Q: What is the target, and where does the binder sit?

A: The target is a bacterial glutaredoxin, a small protein of the thioredoxin fold. A nanobody is modelled against a hydrophobic loop and a nearby strand. Every structure and outcome here comes from computation, with no measured affinity behind it.

Q: The target sequence is: MTDDSQARIAQLVKENEVLLFMKGTPLFPQCGFSSKAISILDHLGVDYGTVDVLQDQGIRQGIKQFSDWPTIPQLYVKGEFVGGSDIMMEMYEAGELHTLFAKGAAA

The starting nanobody is: EVQLVESGGGLVQPGRSLTLSCAASGFTVSLWSMGWYRQAPGKQRELVAAIRGGRTNYADSVKGRFTISRDNAKNSIYLQMNSLRPEDTALYYCAAANSSPVYRIYWGQGTQVTVSS

A model of the two together, with the target as the first chain:
Amino acid sequence: MTDDSQARIAQLVKENEVLLFMKGTPLFPQCGFSSKAISILDHLGVDYGTVDVLQDQGIRQGIKQFSDWPTIPQLYVKGEFVGGSDIMMEMYEAGELHTLFAKGAAA
Amino acid sequence: EVQLVESGGGLVQPGRSLTLSCAASGFTVSLWSMGWYRQAPGKQRELVAAIRGGRTNYADSVKGRFTISRDNAKNSIYLQMNSLRPEDTALYYCAAANSSPVYRIYWGQGTQVTVSS
Repeated sequence: MTDDSQARIAQLVKENEVLLFMKGTPLFPQCGFSSKAISILDHLGVDYGTVDVLQDQGIRQGIKQFSDWPTIPQLYVKGEFVGGSDIMMEMYEAGELHTLFAKGAAA
Repeated sequence: EVQLVESGGGLVQPGRSLTLSCAASGFTVSLWSMGWYRQAPGKQRELVAAIRGGRTNYADSVKGRFTISRDNAKNSIYLQMNSLRPEDTALYYCAAANSSPVYRIYWGQGTQVTVSS
């Protein structure tokens, strides 16, 4: 099988500084883990993008190989895999996630 | 160009009602997910209500008191806020999310709601 999904995922994480692969969409998440991940990002006020893996089976299968992580959601920041919902919550509670997002933009 | 313009905020007493409006341009509101978020001073932004097609989603803290609606002819959404409480005091943002391969949230400038005796 051509590994088109790996190239597509690499491009998505390269082109989007903060990217969450999730089930559903930000205003309508389709699972509790994805809902938790979205809630964390919204609380931090981060500008982020999402990919709804339920709409793209190639991405859904490929993202697990790409990160070597078996579950959804998956957060990527500046092209680097950060973790799923449990890791995001741990980092959020420790203040580490805010530091990772390092706001650079002056409004 | 996507633009979201909120209006209808103000100072109201506890127990009163207020209606927020969000006029959208640059896209068709019926084709996107639309919603309202709020951010109190010194606190995190949180989802209040969302609408897509015939489906709605509400934060537990506002269920039964707030109602989101959409007027496709005016390309607008509304938030009817009843039984307002001091803890509803916040800057309320209109939000829109598209259905592209990468789903992003677009924000309005916000409209202030202050609930105080």

Numbering each chain sequentially, without an antibody scheme, what touches what?

A: The target's Leu27 and Phe28 lie against a binder surface formed by Ser33 in CDR1, framework Tyr37 and Leu47, and Ala50, Arg52 and Asn57 in CDR2. In CDR3, Tyr103 forms a backbone hydrogen bond with target Thr50, while Arg104 reaches target Asn16 and Asp47.

Q: The first round swaps in A50R. What happens?

A: It scores far below the start. Binder Ala50 fits against target Leu27 and Phe28, and with arginine no reliable binding mode emerges. A long, charged side chain probably cannot fit this snug hydrophobic spot.

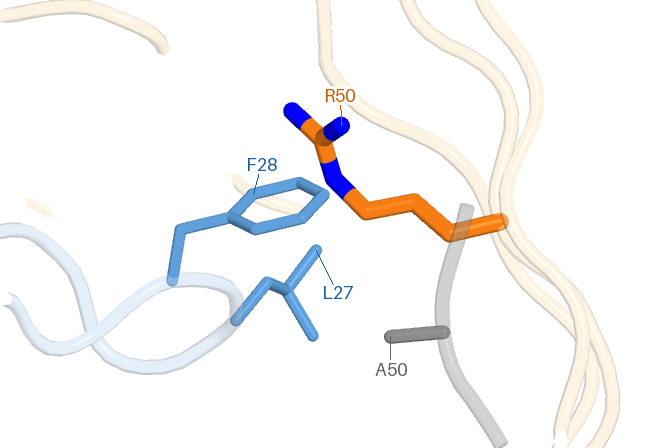
A50R beside target Leu27 and Phe28, with the old side chain gray, the new one orange and target residues blue. In every panel, a dashed line is a polar contact in that particular model; the text follows the consensus of the predictions, so the two can differ.

Q: What about P101L/V102S/Y103Q in CDR3?

A: This is expected to be a much weaker binder. Val102 originally meets target Asn16, Leu19 and Gly49, Tyr103 meets Thr25, and Pro101 hardly engages. The variant cannot be placed with confidence. Lost hydrophobic contact may matter, but no single swap can be blamed.

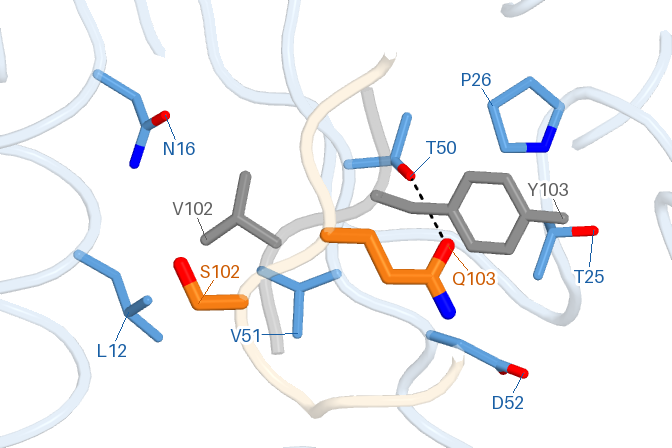
Y103Q and V102S near target Asn16, Thr25 and Thr50.

Q: And I51T in CDR2?

A: It scores level with the start and is not kept. Isoleucine and threonine both only graze target Phe28, so the interface apparently notices little.

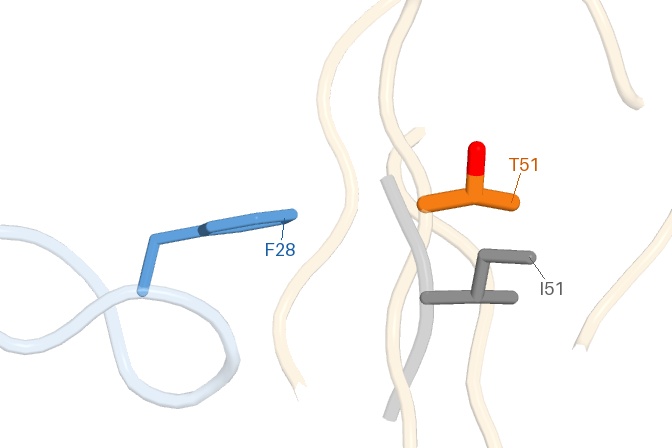
I51T beside target Phe28.

Q: How does Y103R fare?

A: It is predicted to destabilize the complex greatly. Arginine keeps tyrosine's contact with target Thr25 and the backbone bond to Thr50, while binder Val102 loses target Asn16. That modest change does not explain so large a drop.

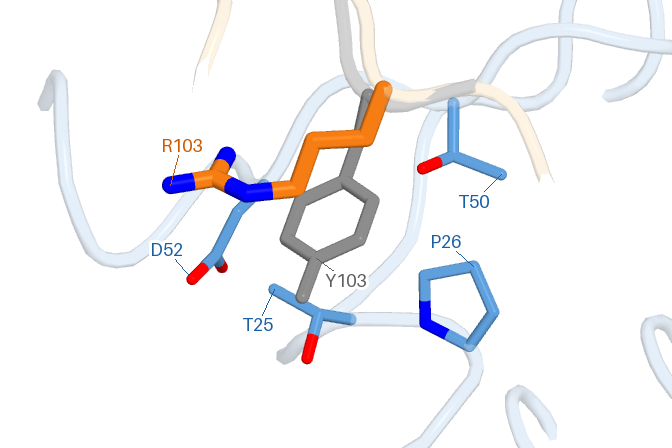
Y103R with target Thr25, Pro26, Thr50 and Asp52.

Q: What comes of R55Y/P101Y/I105L?

A: It scores above the start and becomes the parent sequence, on which further swaps are made. Where Pro101 only brushed the target, Tyr101 hydrogen-bonds to its Arg8 and Asp56 and rests against Leu12 and Val51. Binder Leu105 keeps target Pro26 and adds Leu27, position 55 stays peripheral, and Val102 loses target Asn16. Tyrosine's ring and hydroxyl plausibly suit that mixed hydrophobic and charged patch, though the swaps share the credit.

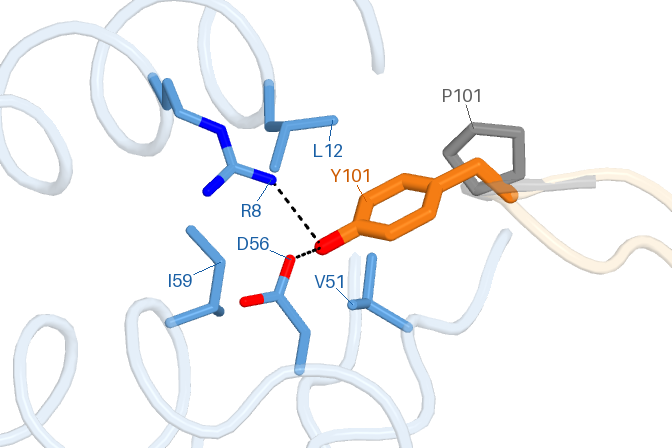
P101Y among target Arg8, Leu12, Val51 and Asp56.

Q: What does N57E/Y103F/R104I do?

A: The design falls far below the parent sequence. The nanobody docks differently, with Phe103 against target Pro29 through Gly32 and Ser35, its backbone bond to Thr50 gone. Glu57 bonds to target Thr25 instead of the Leu27 backbone. Ile104 makes no lasting contact, whereas arginine had a hydrogen bond to target Asn16 and a salt bridge to Asp47. Together, the swaps seem to dislodge CDR3.

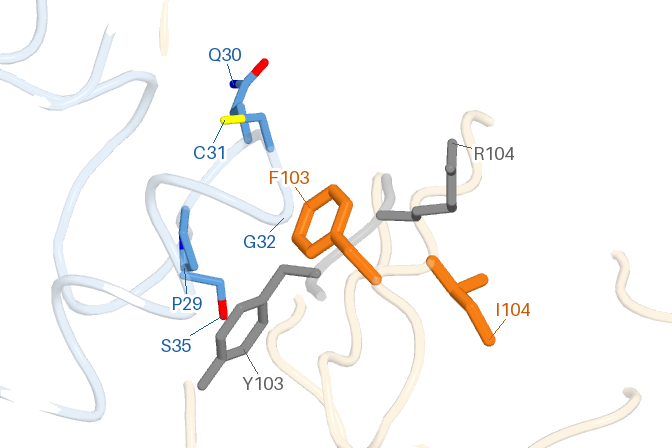
Y103F and R104I with target Pro29, Gln30, Cys31 and Ser35, the old binder overlaid on the new pose.

Q: And a round with N57V/Y103Q/L105N?

A: A weaker binder is expected. Val57 cannot make asparagine's hydrogen bond to the target's Leu27 backbone, and binder positions 33, 50 and 105 also lose Leu27. New contacts appear elsewhere, including binder Ala97 with that leucine, but a looser overall grip on it may explain the decline.

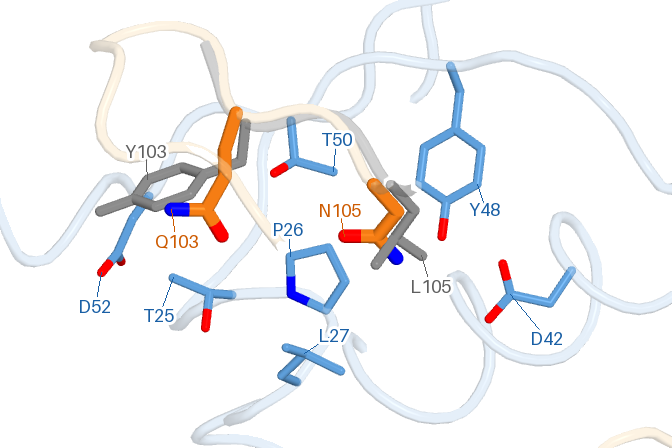
Y103Q and L105N near target Thr25, Pro26, Leu27 and Thr50.

Q: What follows from Y101E?

A: It scores about the same as the parent sequence, so Tyr101 stays. Glutamate gives up target Val51 and Asp56, keeps Leu12 and forms a salt bridge with Arg8. The charge pairing may offset the lost contacts.

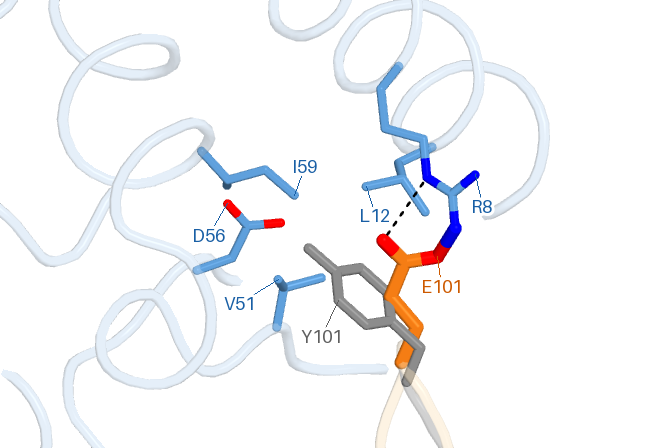
Y101E among target Arg8, Leu12, Val51 and Asp56.

Q: How about V102F next door?

A: That swap is predicted to destabilize the complex severely. Valine sits against target Gly49, whereas phenylalanine only skims Thr50. Binder Tyr101 loses target Leu12 and its bond to Asp56, and binder Ser33 loses Leu27. The ring is probably too bulky to lie so close to the strand.

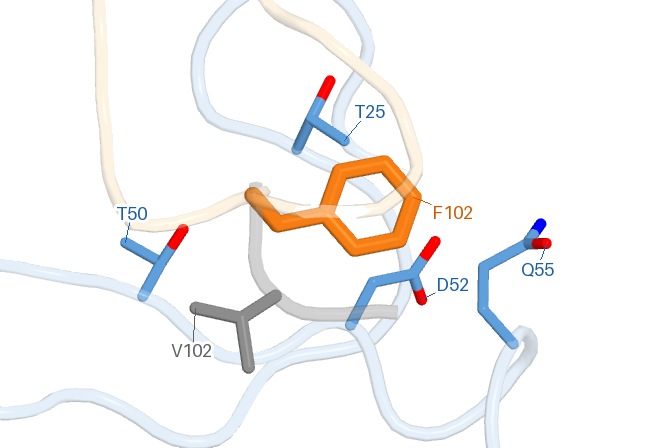
V102F with target Thr25, Thr50, Asp52 and Gln55, the old binder overlaid on the new pose.

Q: And V102G?

A: It scores far below the parent sequence. Glycine removes the side chain that met target Gly49, and no dependable pose is found. Valine may both fill that space and hold the backbone extended, which flexible glycine would do poorly.

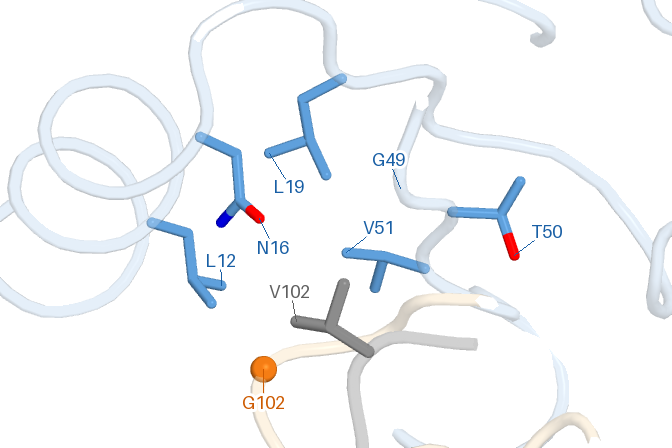
V102G near target Asn16, Leu19, Gly49 and Thr50.

Q: What is the result of Y101K/Y103R/L105F?

A: The prediction is a much weaker binder. The swaps replace residues touching target Arg8, Thr25 and Leu27, among others, and leave no trustworthy arrangement to inspect. Lysine could be repelled by Arg8, and Y103R already did badly alone, but their shares here are unknown.

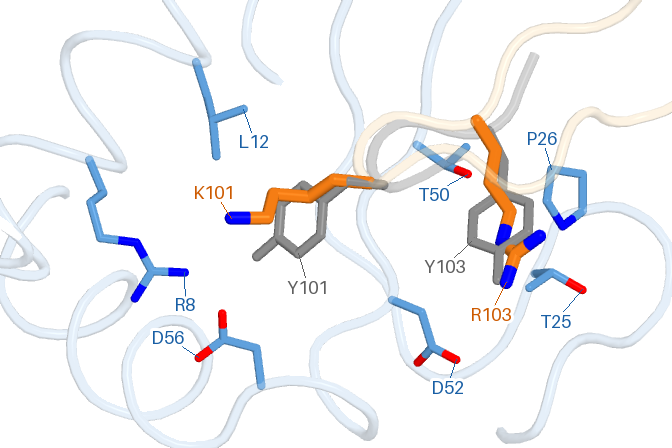
Y101K and Y103R near target Arg8, Thr25, Thr50 and Asp56.

Q: What happens with S33D in CDR1?

A: It is predicted to stabilize the complex and joins the parent sequence. Serine touched target Leu27, while aspartate makes only glancing contact with that loop. The gains lie elsewhere: binder Arg52 hydrogen-bonds to target Thr25, Val102 regains target Asn16, and Tyr103 reaches target Pro26. The carboxylate may help orient Arg52, which would make the benefit indirect.

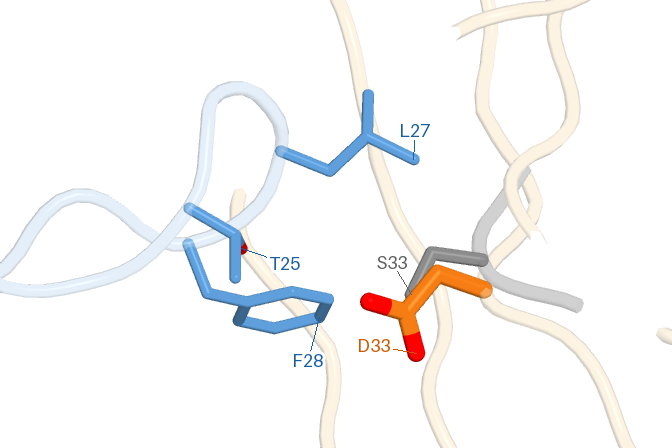
S33D beside target Thr25, Leu27 and Phe28.

Q: Where does R52Y land?

A: It scores below the new parent sequence. Tyrosine still lies against target Phe28 but loses the hydrogen bond to Thr25. Arginine seems useful for both its long hydrocarbon stem and its polar tip.

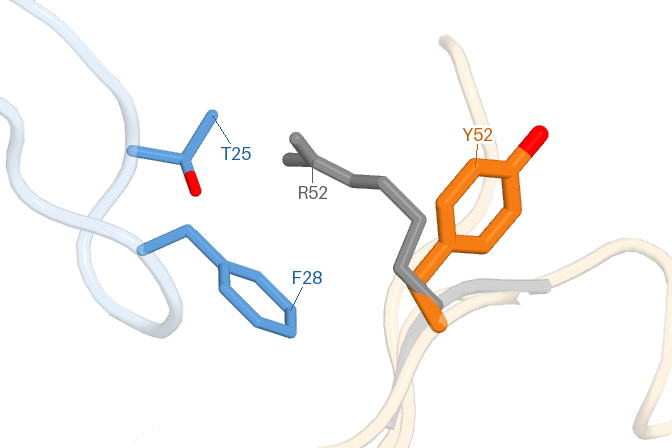
R52Y beside target Thr25 and Phe28.

Q: What about Y103T?

A: This is expected to be a stronger binder, and the swap is carried forward. Threonine lets go of target Thr25 but retains Pro26 and the backbone bond to Thr50. Binder Asp33 settles against target Leu27 and Phe28, Leu105 shifts from target Leu27 to Tyr48, and Asn57 loses its bond to the Leu27 backbone. Compact, beta-branched threonine favors extended backbones, so it may suit strand pairing here better than tyrosine or arginine.

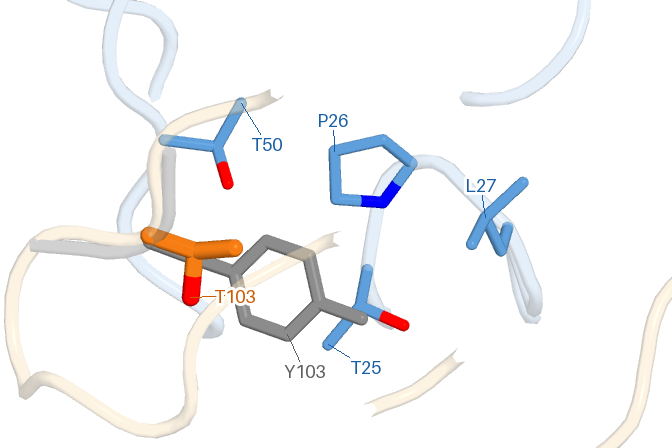
Y103T with target Thr25, Pro26, Leu27 and Thr50.

Q: How does G35R in CDR1 turn out?

A: It scores far below the parent sequence. Glycine scarcely reached target Leu27, and arginine contacts both it and Phe28. However, binder Asp33 and Ala50 lose Phe28, and binder Leu47 loses Leu27. The added bulk appears to crowd the target loop out of its seat.

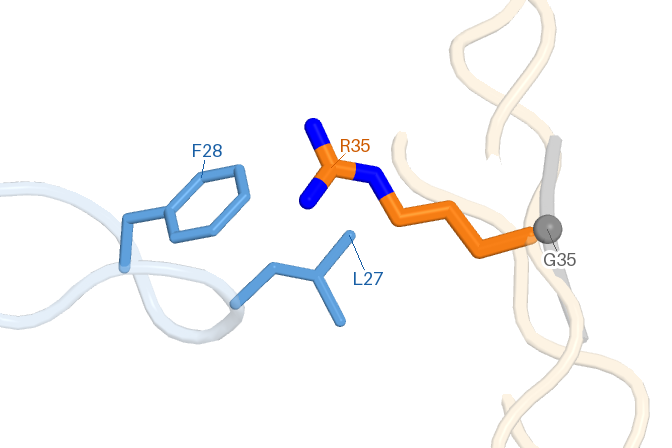
G35R with target Leu27 and Phe28, the old binder overlaid on the new pose.

Q: And the round with R52Y/V102M/R104Y?

A: A large destabilization of the complex is predicted. Tyr52 loses the bond to target Thr25, and Tyr104 loses the bond to Asn16 and contact with Tyr48. Met102 trades target Asn16 and Gly49 for Leu12, Leu19 and Val51, perhaps displacing binder Tyr101, which loses Leu12 and its Asp56 bond. New hydrogen bonds to the target backbone at Leu27 and Asp52 apparently do not compensate.

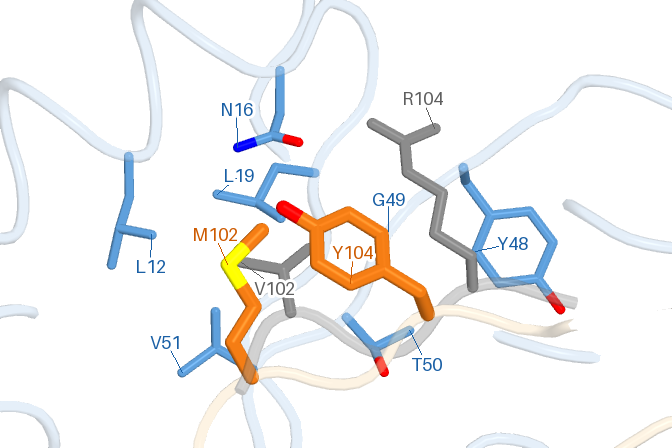
V102M and R104Y near target Leu12, Asn16, Leu19 and Tyr48.

Q: What does D33W give?

A: A much weaker binder is expected. Tryptophan keeps target Leu27 and Phe28 and adds Thr25, but binder Arg52 loses its bond to Thr25, and Leu105 moves from target Tyr48 back to Leu27. The large ring may obstruct the arginine that aspartate seemed to support.

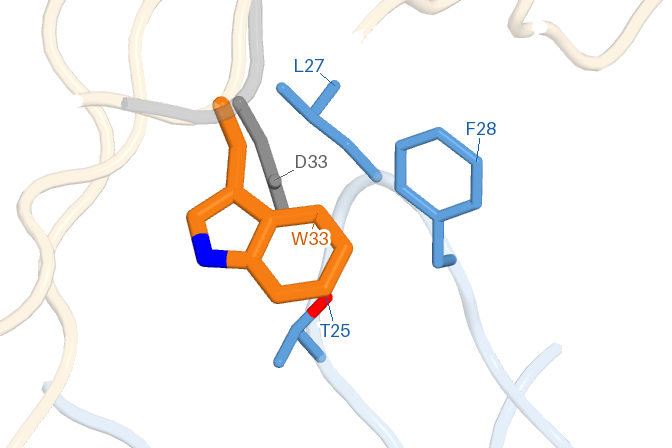
D33W beside target Thr25, Leu27 and Phe28.

Q: And Y55V in CDR2?

A: It scores on a par with the parent sequence, which keeps Tyr55. Either side chain only brushes target Phe28, consistent with a tolerant position at the rim.

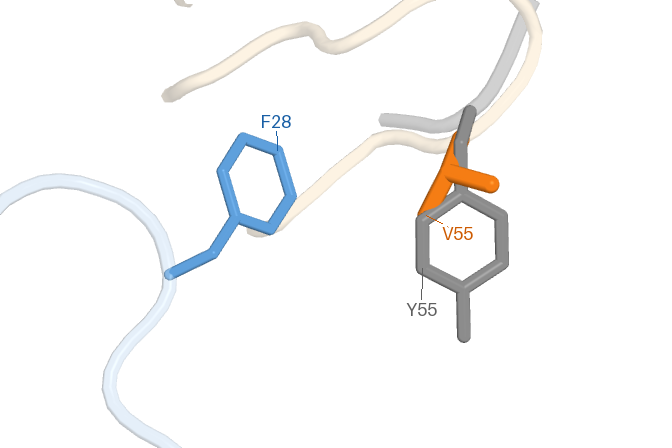
Y55V beside target Phe28.

Q: Which design is best overall?

A: The one carrying S33D/R55Y/P101Y/Y103T/I105L. It scores far above the start, and its interface is predicted with confidence.

Its sequence is: EVQLVESGGGLVQPGRSLTLSCAASGFTVSLWDMGWYRQAPGKQRELVAAIRGGYTNYADSVKGRFTISRDNAKNSIYLQMNSLRPEDTALYYCAAANSSYVTRLYWGQGTQVTVSS

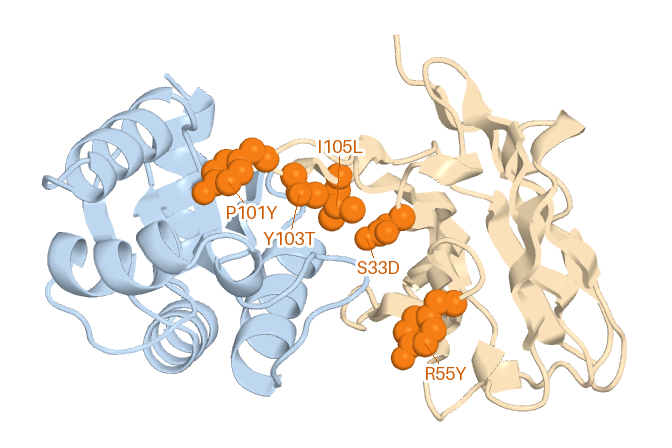
The whole final complex, with the target pale blue, the binder pale orange and side chains that differ from the start as orange spheres.

Q: What does this target want from a binder?

A: The predictions favor an uncrowded seat for target Leu27 and Phe28, lined by binder Tyr37, Leu47, Ala50, Asn57 and Ala97, with Gly35 leaving room. Beside it they prefer aspartate at binder position 33 and arginine at 52, which hydrogen-bonds to target Thr25.

In CDR3, they favor tyrosine at 101 against target Leu12, Val51 and Asp56, although glutamate paired with Arg8 does about as well. Beta-branched Val102 and Thr103 follow the target strand, with a backbone bond to Thr50. Binder Arg104 supplies a hydrogen bond to target Asn16, and hydrophobic Leu105 covers target Pro26 and Tyr48, though neither position was varied alone.

Binder positions 51 and 55 look tolerant of the swaps tried. The predictions argue against arginine at 35, 50 or 103, tryptophan at 33, tyrosine at 52, and either phenylalanine or glycine at 102. They also disfavor a large side chain that gains contacts at its neighbors' expense.